The target is a spermine/spermidine acetyltransferase: MKLRICEITIENRHEIANLKVTEEQHKFIESTVEDCLGDAETTYKKDAISVGLYDGDTPIGYAMYGWFEEEEKAVYLNQFVIDSACQGKGYAKPLLRLLMDHFKTEYNCKVMYLSIHPENKLAQKLYESIGFHLTGEIEDEWLHGKGFIMKRMLN

The starting binder is a nanobody, numbered sequentially along its chain: QVQLVESGGGLVQAGGSLRLSCAASGFTEPIEVMGWYRQAPGKEREFVAAIRWNGGSTYYADSVKGRFTISRDNAKNTVYLQMNSLKPEDTAVYYCAVLVPVPGSLPRYEIYWGQGTQVTVSS

The two are predicted to dock like this:
Amino acid sequence: MKLRICEITIENRHEIANLKVTEEQHKFIESTVEDCLGDAETTYKKDAISVGLYDGDTPIGYAMYGWFEEEEKAVYLNQFVIDSACQGKGYAKPLLRLLMDHFKTEYNCKVMYLSIHPENKLAQKLYESIGFHLTGEIEDEWLHGKGFIMKRMLN
Amino acid sequence: QVQLVESGGGLVQAGGSLRLSCAASGFTEPIEVMGWYRQAPGKEREFVAAIRWNGGSTYYADSVKGRFTISRDNAKNTVYLQMNSLKPEDTAVYYCAVLVPVPGSLPRYEIYWGQGTQVTVSS
Repeated sequence: MKLRICEITIENRHEIANLKVTEEQHKFIESTVEDCLGDAETTYKKDAISVGLYDGDTPIGYAMYGWFEEEEKAVYLNQFVIDSACQGKGYAKPLLRLLMDHFKTEYNCKVMYLSIHPENKLAQKLYESIGFHLTGEIEDEWLHGKGFIMKRMLN
Repeated sequence: QVQLVESGGGLVQAGGSLRLSCAASGFTEPIEVMGWYRQAPGKEREFVAAIRWNGGSTYYADSVKGRFTISRDNAKNTVYLQMNSLKPEDTAVYYCAVLVPVPGSLPRYEIYWGQGTQVTVSS
């Protein structure tokens, strides 16, 4: 594995936009990568950052993140997707560690947040295995009603 | 100064159709999602359908899949809900909902609600 985080460019946008989750995951991950790219470019603008996740020259995933508040030095991982053809190959944990290191070194982030669907036990187990914990906070999700907030310190 | 103008509700026999619309105005931030919720007497408000403003991806509650179609006209900031094969169980007040991101905070958003339009399906 030679994992890399790459900015979205005119040259790579199409291949990243075509990444897909499994049909089962659509229950918990309503937005497509193309939707997220479009929203980052037009709806969220500077409040959201999209990146491609690569193994060498192969696109394997996508992430979108943004800032809660500068005072907290907090990042929110809004989307984390591994292409369906690349799942089950051990990419998830190394990519999340790469993203956490990226947040620490490039943005001086101190804490990382995300939200998971209450029924998505597989994702919860994954995030717990790398040091996230449930905060007990619940956010309203416009499609599914509730999301469980998870948190991890980055130092 | 934000306004949501809903229309298209009414009384219809089971098996019939209605088309709801909701025109949004006065928003200073980009619309992320527009959609519809409904509330029957004595029940909680429930999700019906939504459409992402950029890209146009659509989402439906299981109870309406195959019968309802959501669409948009971005130039008019208007969302439509075509409701076909209506059942008495679809009787409710239908609320337009508009989701708008809060600047400077990616996970935070505001939801704006319409006043609601009554849909009554008689058997």

The target site includes a helical stretch bearing D35, D39, T43 and Y44, strands carrying Y65 to E69, Y76 and N78, and a loop presenting W142 and L143. It thus mixes acidic and hydrophobic surfaces. All structures and binding effects described here are computed predictions rather than experimental measurements. Each design is made from, and compared with, the best so far, called the incumbent.

## Design 1: position 107

P107->G removes a CDR3 proline that rests against target F68 and Y76. The design is predicted to bind more tightly and becomes the incumbent. Glycine only grazes the target, but binder R108 gains contact with target F68, so a more flexible backbone may let this neighbour settle.

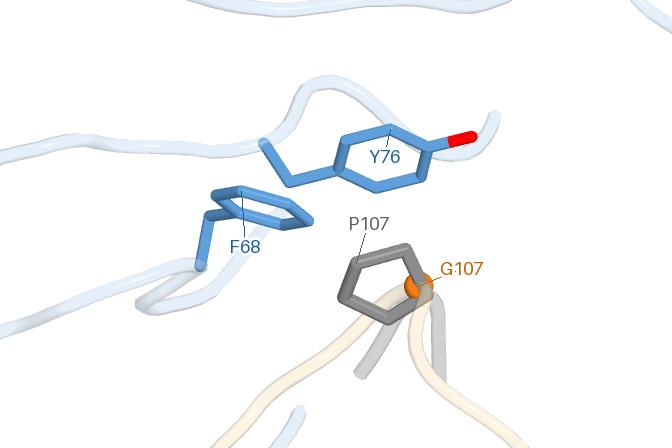
P107->G beside target F68 and Y76, with the old side chain in gray, the new residue in orange and target residues in blue. Throughout, dashed lines are the polar contacts of just the one model drawn; only those that persist from model to model count as bonds in the text.

## Design 2: positions 52, 54 and 108

R52->H + N54->Y + R108->V replaces an asparagine touching target G38 and two arginines, which form salt bridges to target D35 and D39 (R52) and E69 (R108). Predicted binding is far weaker. No reliable bound arrangement emerges; losing the charge pairs is a plausible cause, though the changes cannot be separated.

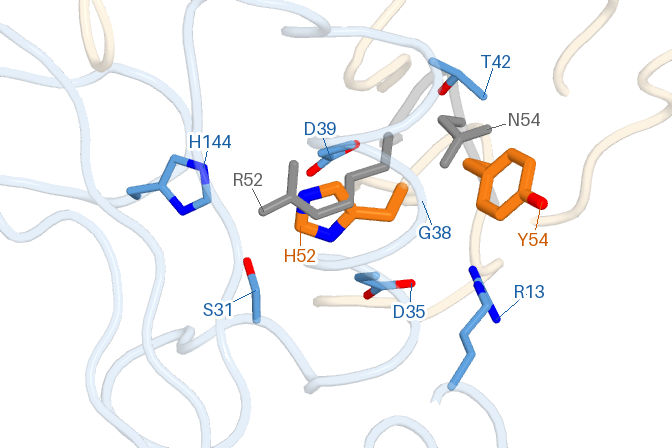
R52->H + N54->Y near target S31, D35, G38 and D39.

## Design 3: positions 54, 105 and 111

In N54->F + S105->L + I111->F, the old asparagine touches target G38, the serine hydrogen-bonds to the backbone of target F68, and the isoleucine has no lasting partner. The combination is expected to reduce affinity. F54 meets the target helix, L105 target W67 and F111 target W142, but these contacts may not repay the serine's lost bond.

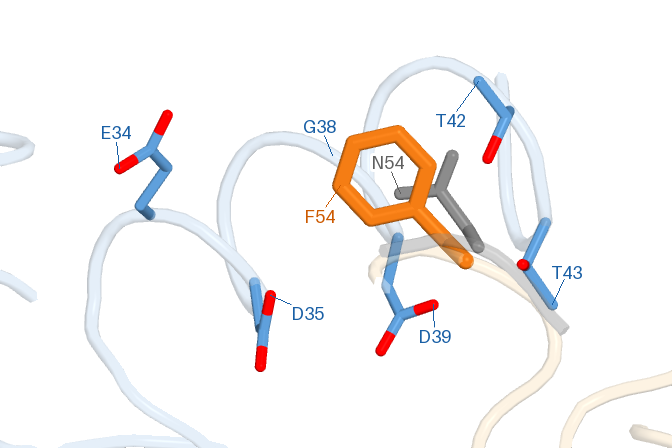
N54->F beside target D35, G38 and T42.

## Design 4: position 108

R108->L replaces the arginine that lies against target F68 and pairs with E69. This design is predicted to bind much more weakly. Leucine scarcely reaches F68, and binder S105 loses its hydrogen bond, suggesting that the arginine both matches a charge and steadies the loop.

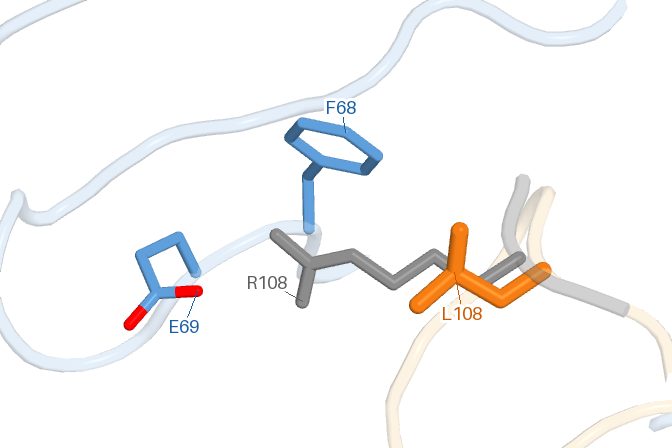
R108->L with target F68 and E69.

## Design 5: positions 35, 107 and 111

G35->R + G107->S + I111->H alters lightly engaged residues: G35 brushes target W142, G107 brushes target Y76 and E139, and I111 makes no steady contact. Affinity is expected to fall. S107 hydrogen-bonds to the backbone of target F68, but binder V33 and A50 lose target W142. The bulky arginine may disturb that region, although its effect is not isolated.

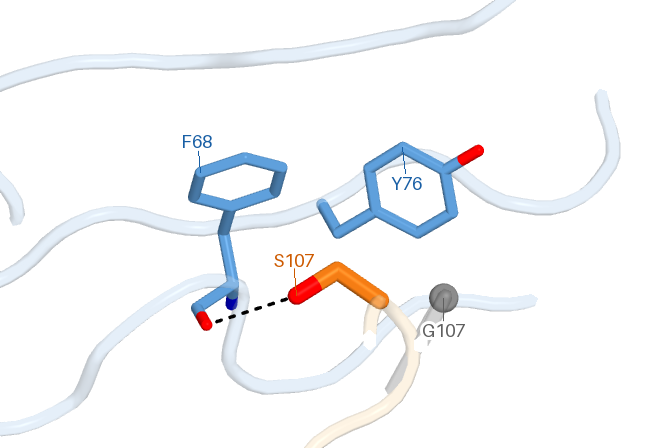
G107->S beside target F68 and Y76.

## Design 6: positions 33, 59 and 97

V33->S + Y59->N + A97->N changes two residues touching target W142 and a tyrosine lying against target E30 and L143. Predicted affinity is about the same, and the incumbent stays. S33 and N97 make little contact, while N59 meets target H144. New hydrogen bonds from binder N54 and Y109 may offset the losses.

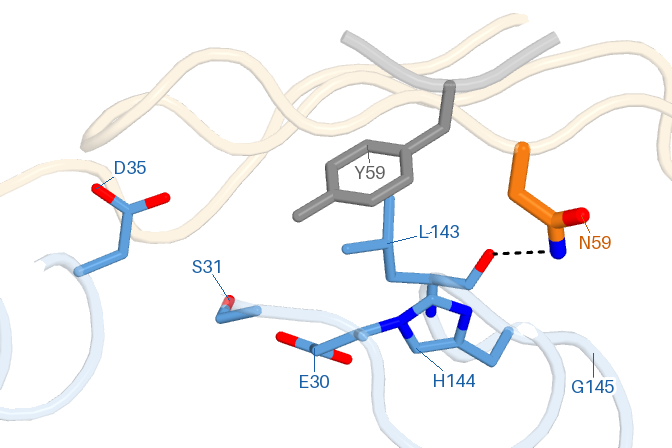
Y59->N among target E30, L143 and H144.

## Design 7: asparagine at 106

L106->N changes a leucine nestled among target Y44, A48, Y65, G66, Y76 and N78, its backbone hydrogen-bonded to that of W67. The change is expected to reduce affinity sharply. Asparagine bonds to target N78 and the Y76 backbone but loses the W67 bond and most of the packing. Polar contacts appear a poor substitute for filling this pocket.

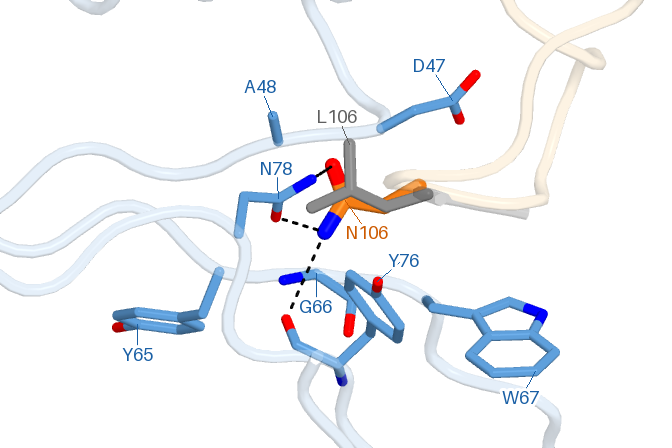
L106->N among target G66, W67, Y76 and N78.

## Design 8: isoleucine at 106

L106->I puts an isomer of leucine into the same pocket, between target Y44 and Y76. The design is predicted to bind more weakly. Isoleucine keeps most contacts but trades target Y65 for D47, while binder E32 and A50 lose some packing. Branching nearer the backbone probably fits less well.

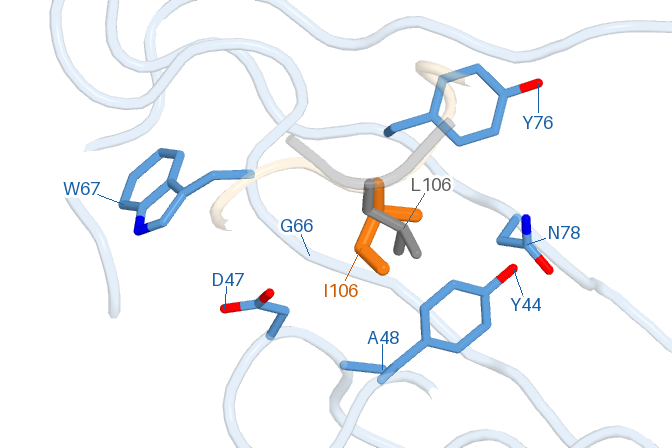
L106->I among target Y44, D47, A48 and Y76.

## Design 9: position 105

S105->L, now alone, removes the hydroxyl that bonds to the backbone of target F68. Weaker binding is predicted. Leucine leans on target W67 but cannot replace that bond, a loss that may also help explain design 3.

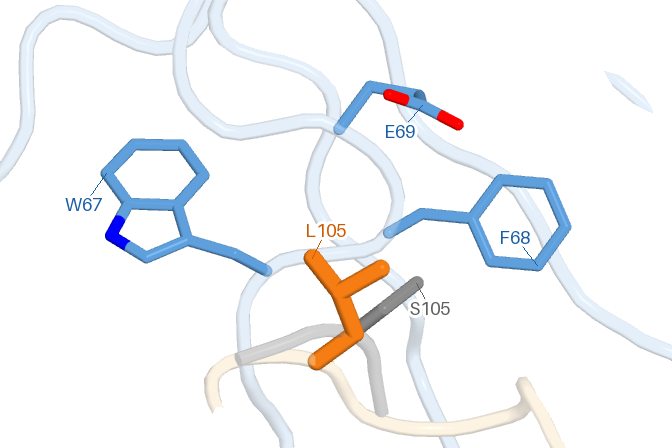
S105->L beside target W67, F68 and E69.

## Design 10: arginine at 104

G104->R adds a long, positive side chain where the binder backbone hydrogen-bonds to target D47. Expected affinity is essentially unchanged, so glycine stays. The backbone bond persists, and the arginine forms no salt bridge, which may be why it adds nothing.

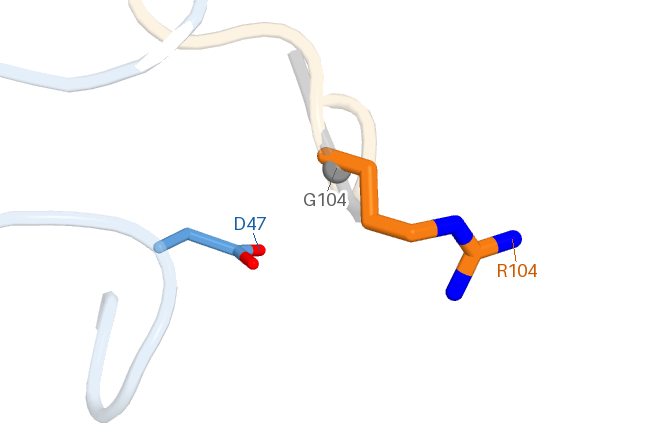
G104->R next to target D47.

## Design 11: positions 105, 108 and 111

S105->W + R108->V + I111->E replaces the serine and arginine that hold target F68 and E69, along with the unengaged isoleucine. Together they are expected to reduce affinity. Tryptophan spreads across target W67 to E70 and E111 reaches target W142, but V108 finds no partner. The added surface seems insufficient to make up for the lost hydrogen bond and salt bridge.

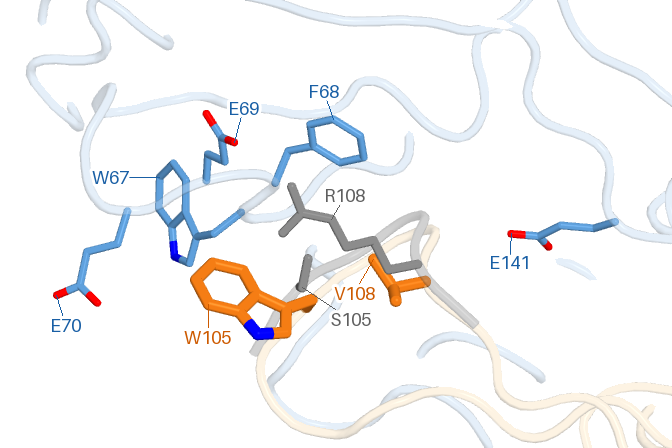
S105->W + R108->V near target W67, F68, E69 and E70.

## Design 12: aspartate at 104

G104->D places an acid at the position whose backbone bonds to target D47. The design is predicted to bind far more weakly. It cannot be placed on the target with confidence, but since arginine is tolerated here, repulsion from D47 is a likelier cause than simply losing glycine.

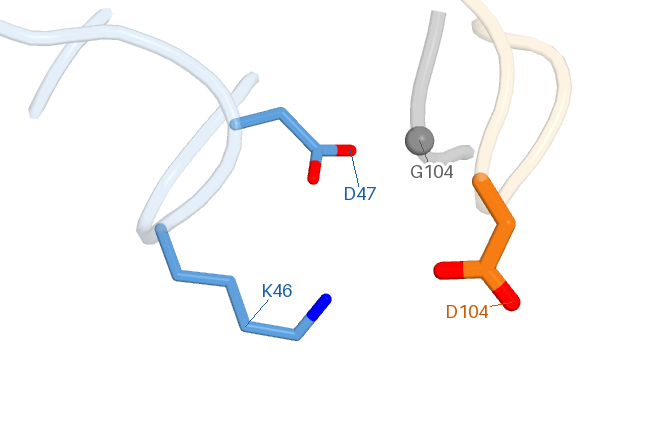
G104->D, laid onto the incumbent's pose, near target K46 and D47.

## Design 13: arginine at 106

L106->R exchanges the leucine enclosed by target Y44, Y65, Y76 and their neighbours for a charged residue. Reduced affinity is expected. Arginine preserves much of the packing and the W67 backbone bond, and hydrogen-bonds to target N78. Its hydrocarbon stem may partly mimic leucine, while enclosing its charge probably carries a cost.

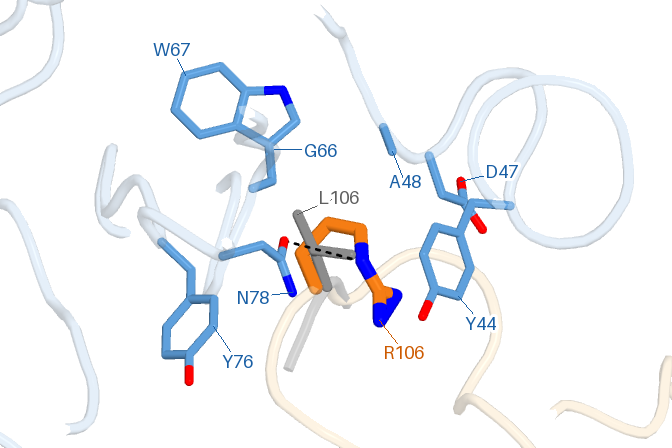
L106->R among target Y44, W67, Y76 and N78.

## Design 14: glutamine at 33

V33->Q puts a longer, polar residue in place of the CDR1 valine touching target W142. Predicted binding hardly moves, and the incumbent is retained. Glutamine contacts target L143 and hydrogen-bonds to H144, while binder E32 loses its hold on target Y44. Gains and losses appear to cancel.

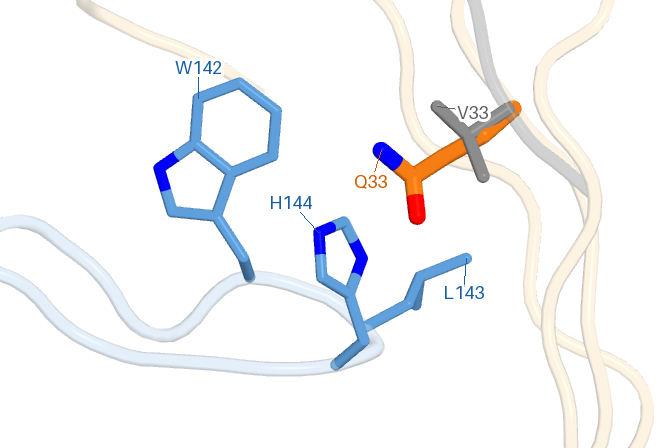
V33->Q beside target W142, L143 and H144.

## Design 15: phenylalanine at 33

V33->F swaps the same valine, next to target W142, for an aromatic residue. The change is expected to enhance affinity and joins G107 in the incumbent. Phenylalanine covers both W142 and L143 of the target, probably burying more of this hydrophobic loop than valine, serine or glutamine can.

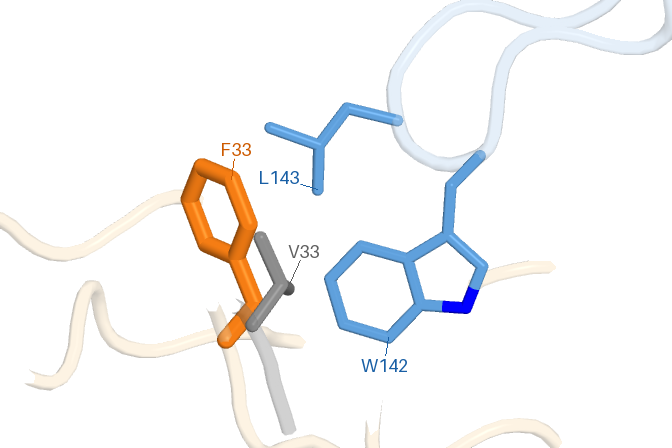
V33->F with target W142 and L143.

## Design 16: positions 32, 54 and 97

E32->L + N54->S + A97->Y spans all three CDRs. E32 touches target T43 and hydrogen-bonds to Y44 but sits near the like-charged D39; N54 bonds to target G38 and T42; A97 touches target W142. The design is predicted to bind more tightly and becomes the incumbent.

L32 lies against target D39, T43 and Y44, S54 bonds to the D39 backbone, and Y97 both rests on target W142 and bonds to its backbone. Relief of charge repulsion and fuller contact with the tryptophan are plausible reasons, but no change is tested alone.

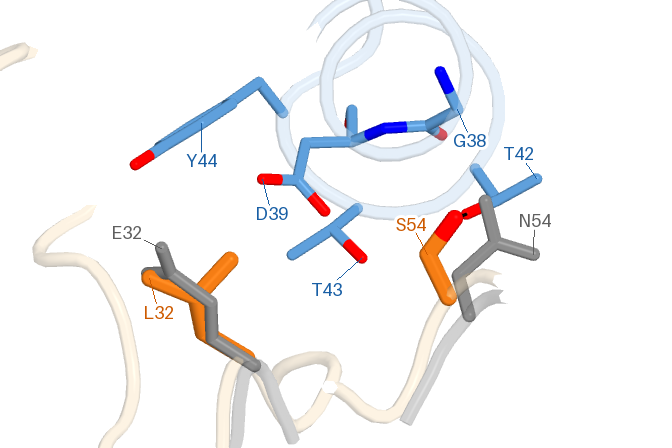
E32->L + N54->S near target G38, D39, T42, T43 and Y44.

## The resulting binder

The best design carries E32->L + V33->F + N54->S + A97->Y + P107->G and is predicted to bind far more tightly than the starting nanobody, with a confidently modelled interface.

Its sequence is: QVQLVESGGGLVQAGGSLRLSCAASGFTEPILFMGWYRQAPGKEREFVAAIRWSGGSTYYADSVKGRFTISRDNAKNTVYLQMNSLKPEDTAVYYCYVLVPVPGSLGRYEIYWGQGTQVTVSS

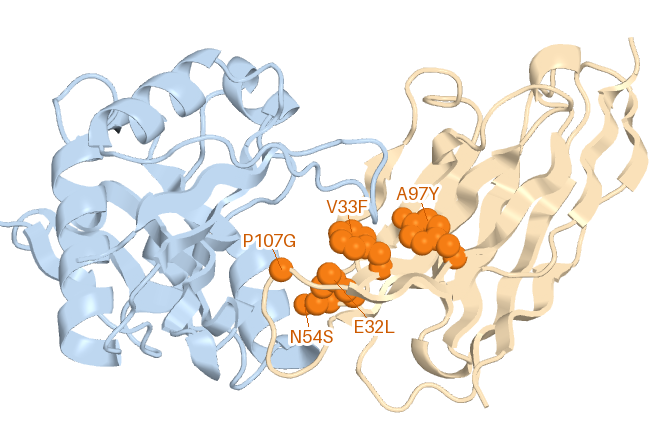
The final complex, with the target in pale blue, the binder in pale orange and side chains that differ from the start as orange spheres.

## What the target asks of a binder

The predictions favor a CDR3 with leucine at 106 filling the pocket, serine at 105 bonding to the backbone of target F68, flexible glycine at 107 and arginine at 108 pairing with target E69. They also favor phenylalanine at 33 against target W142 and L143. Arginine at 52 facing target D35 and D39, uncharged leucine at 32, small polar serine at 54 and aromatic tyrosine at 97 are supported only by combined changes.

They disfavor an acid at 104 beside target D47, removal of the salt-bridging arginines, bulky hydrophobic residues at 105, and polar, charged or differently branched residues at 106. In these models, added bulk helps where it covers hydrophobic target surface while leaving the CDR3 anchors intact.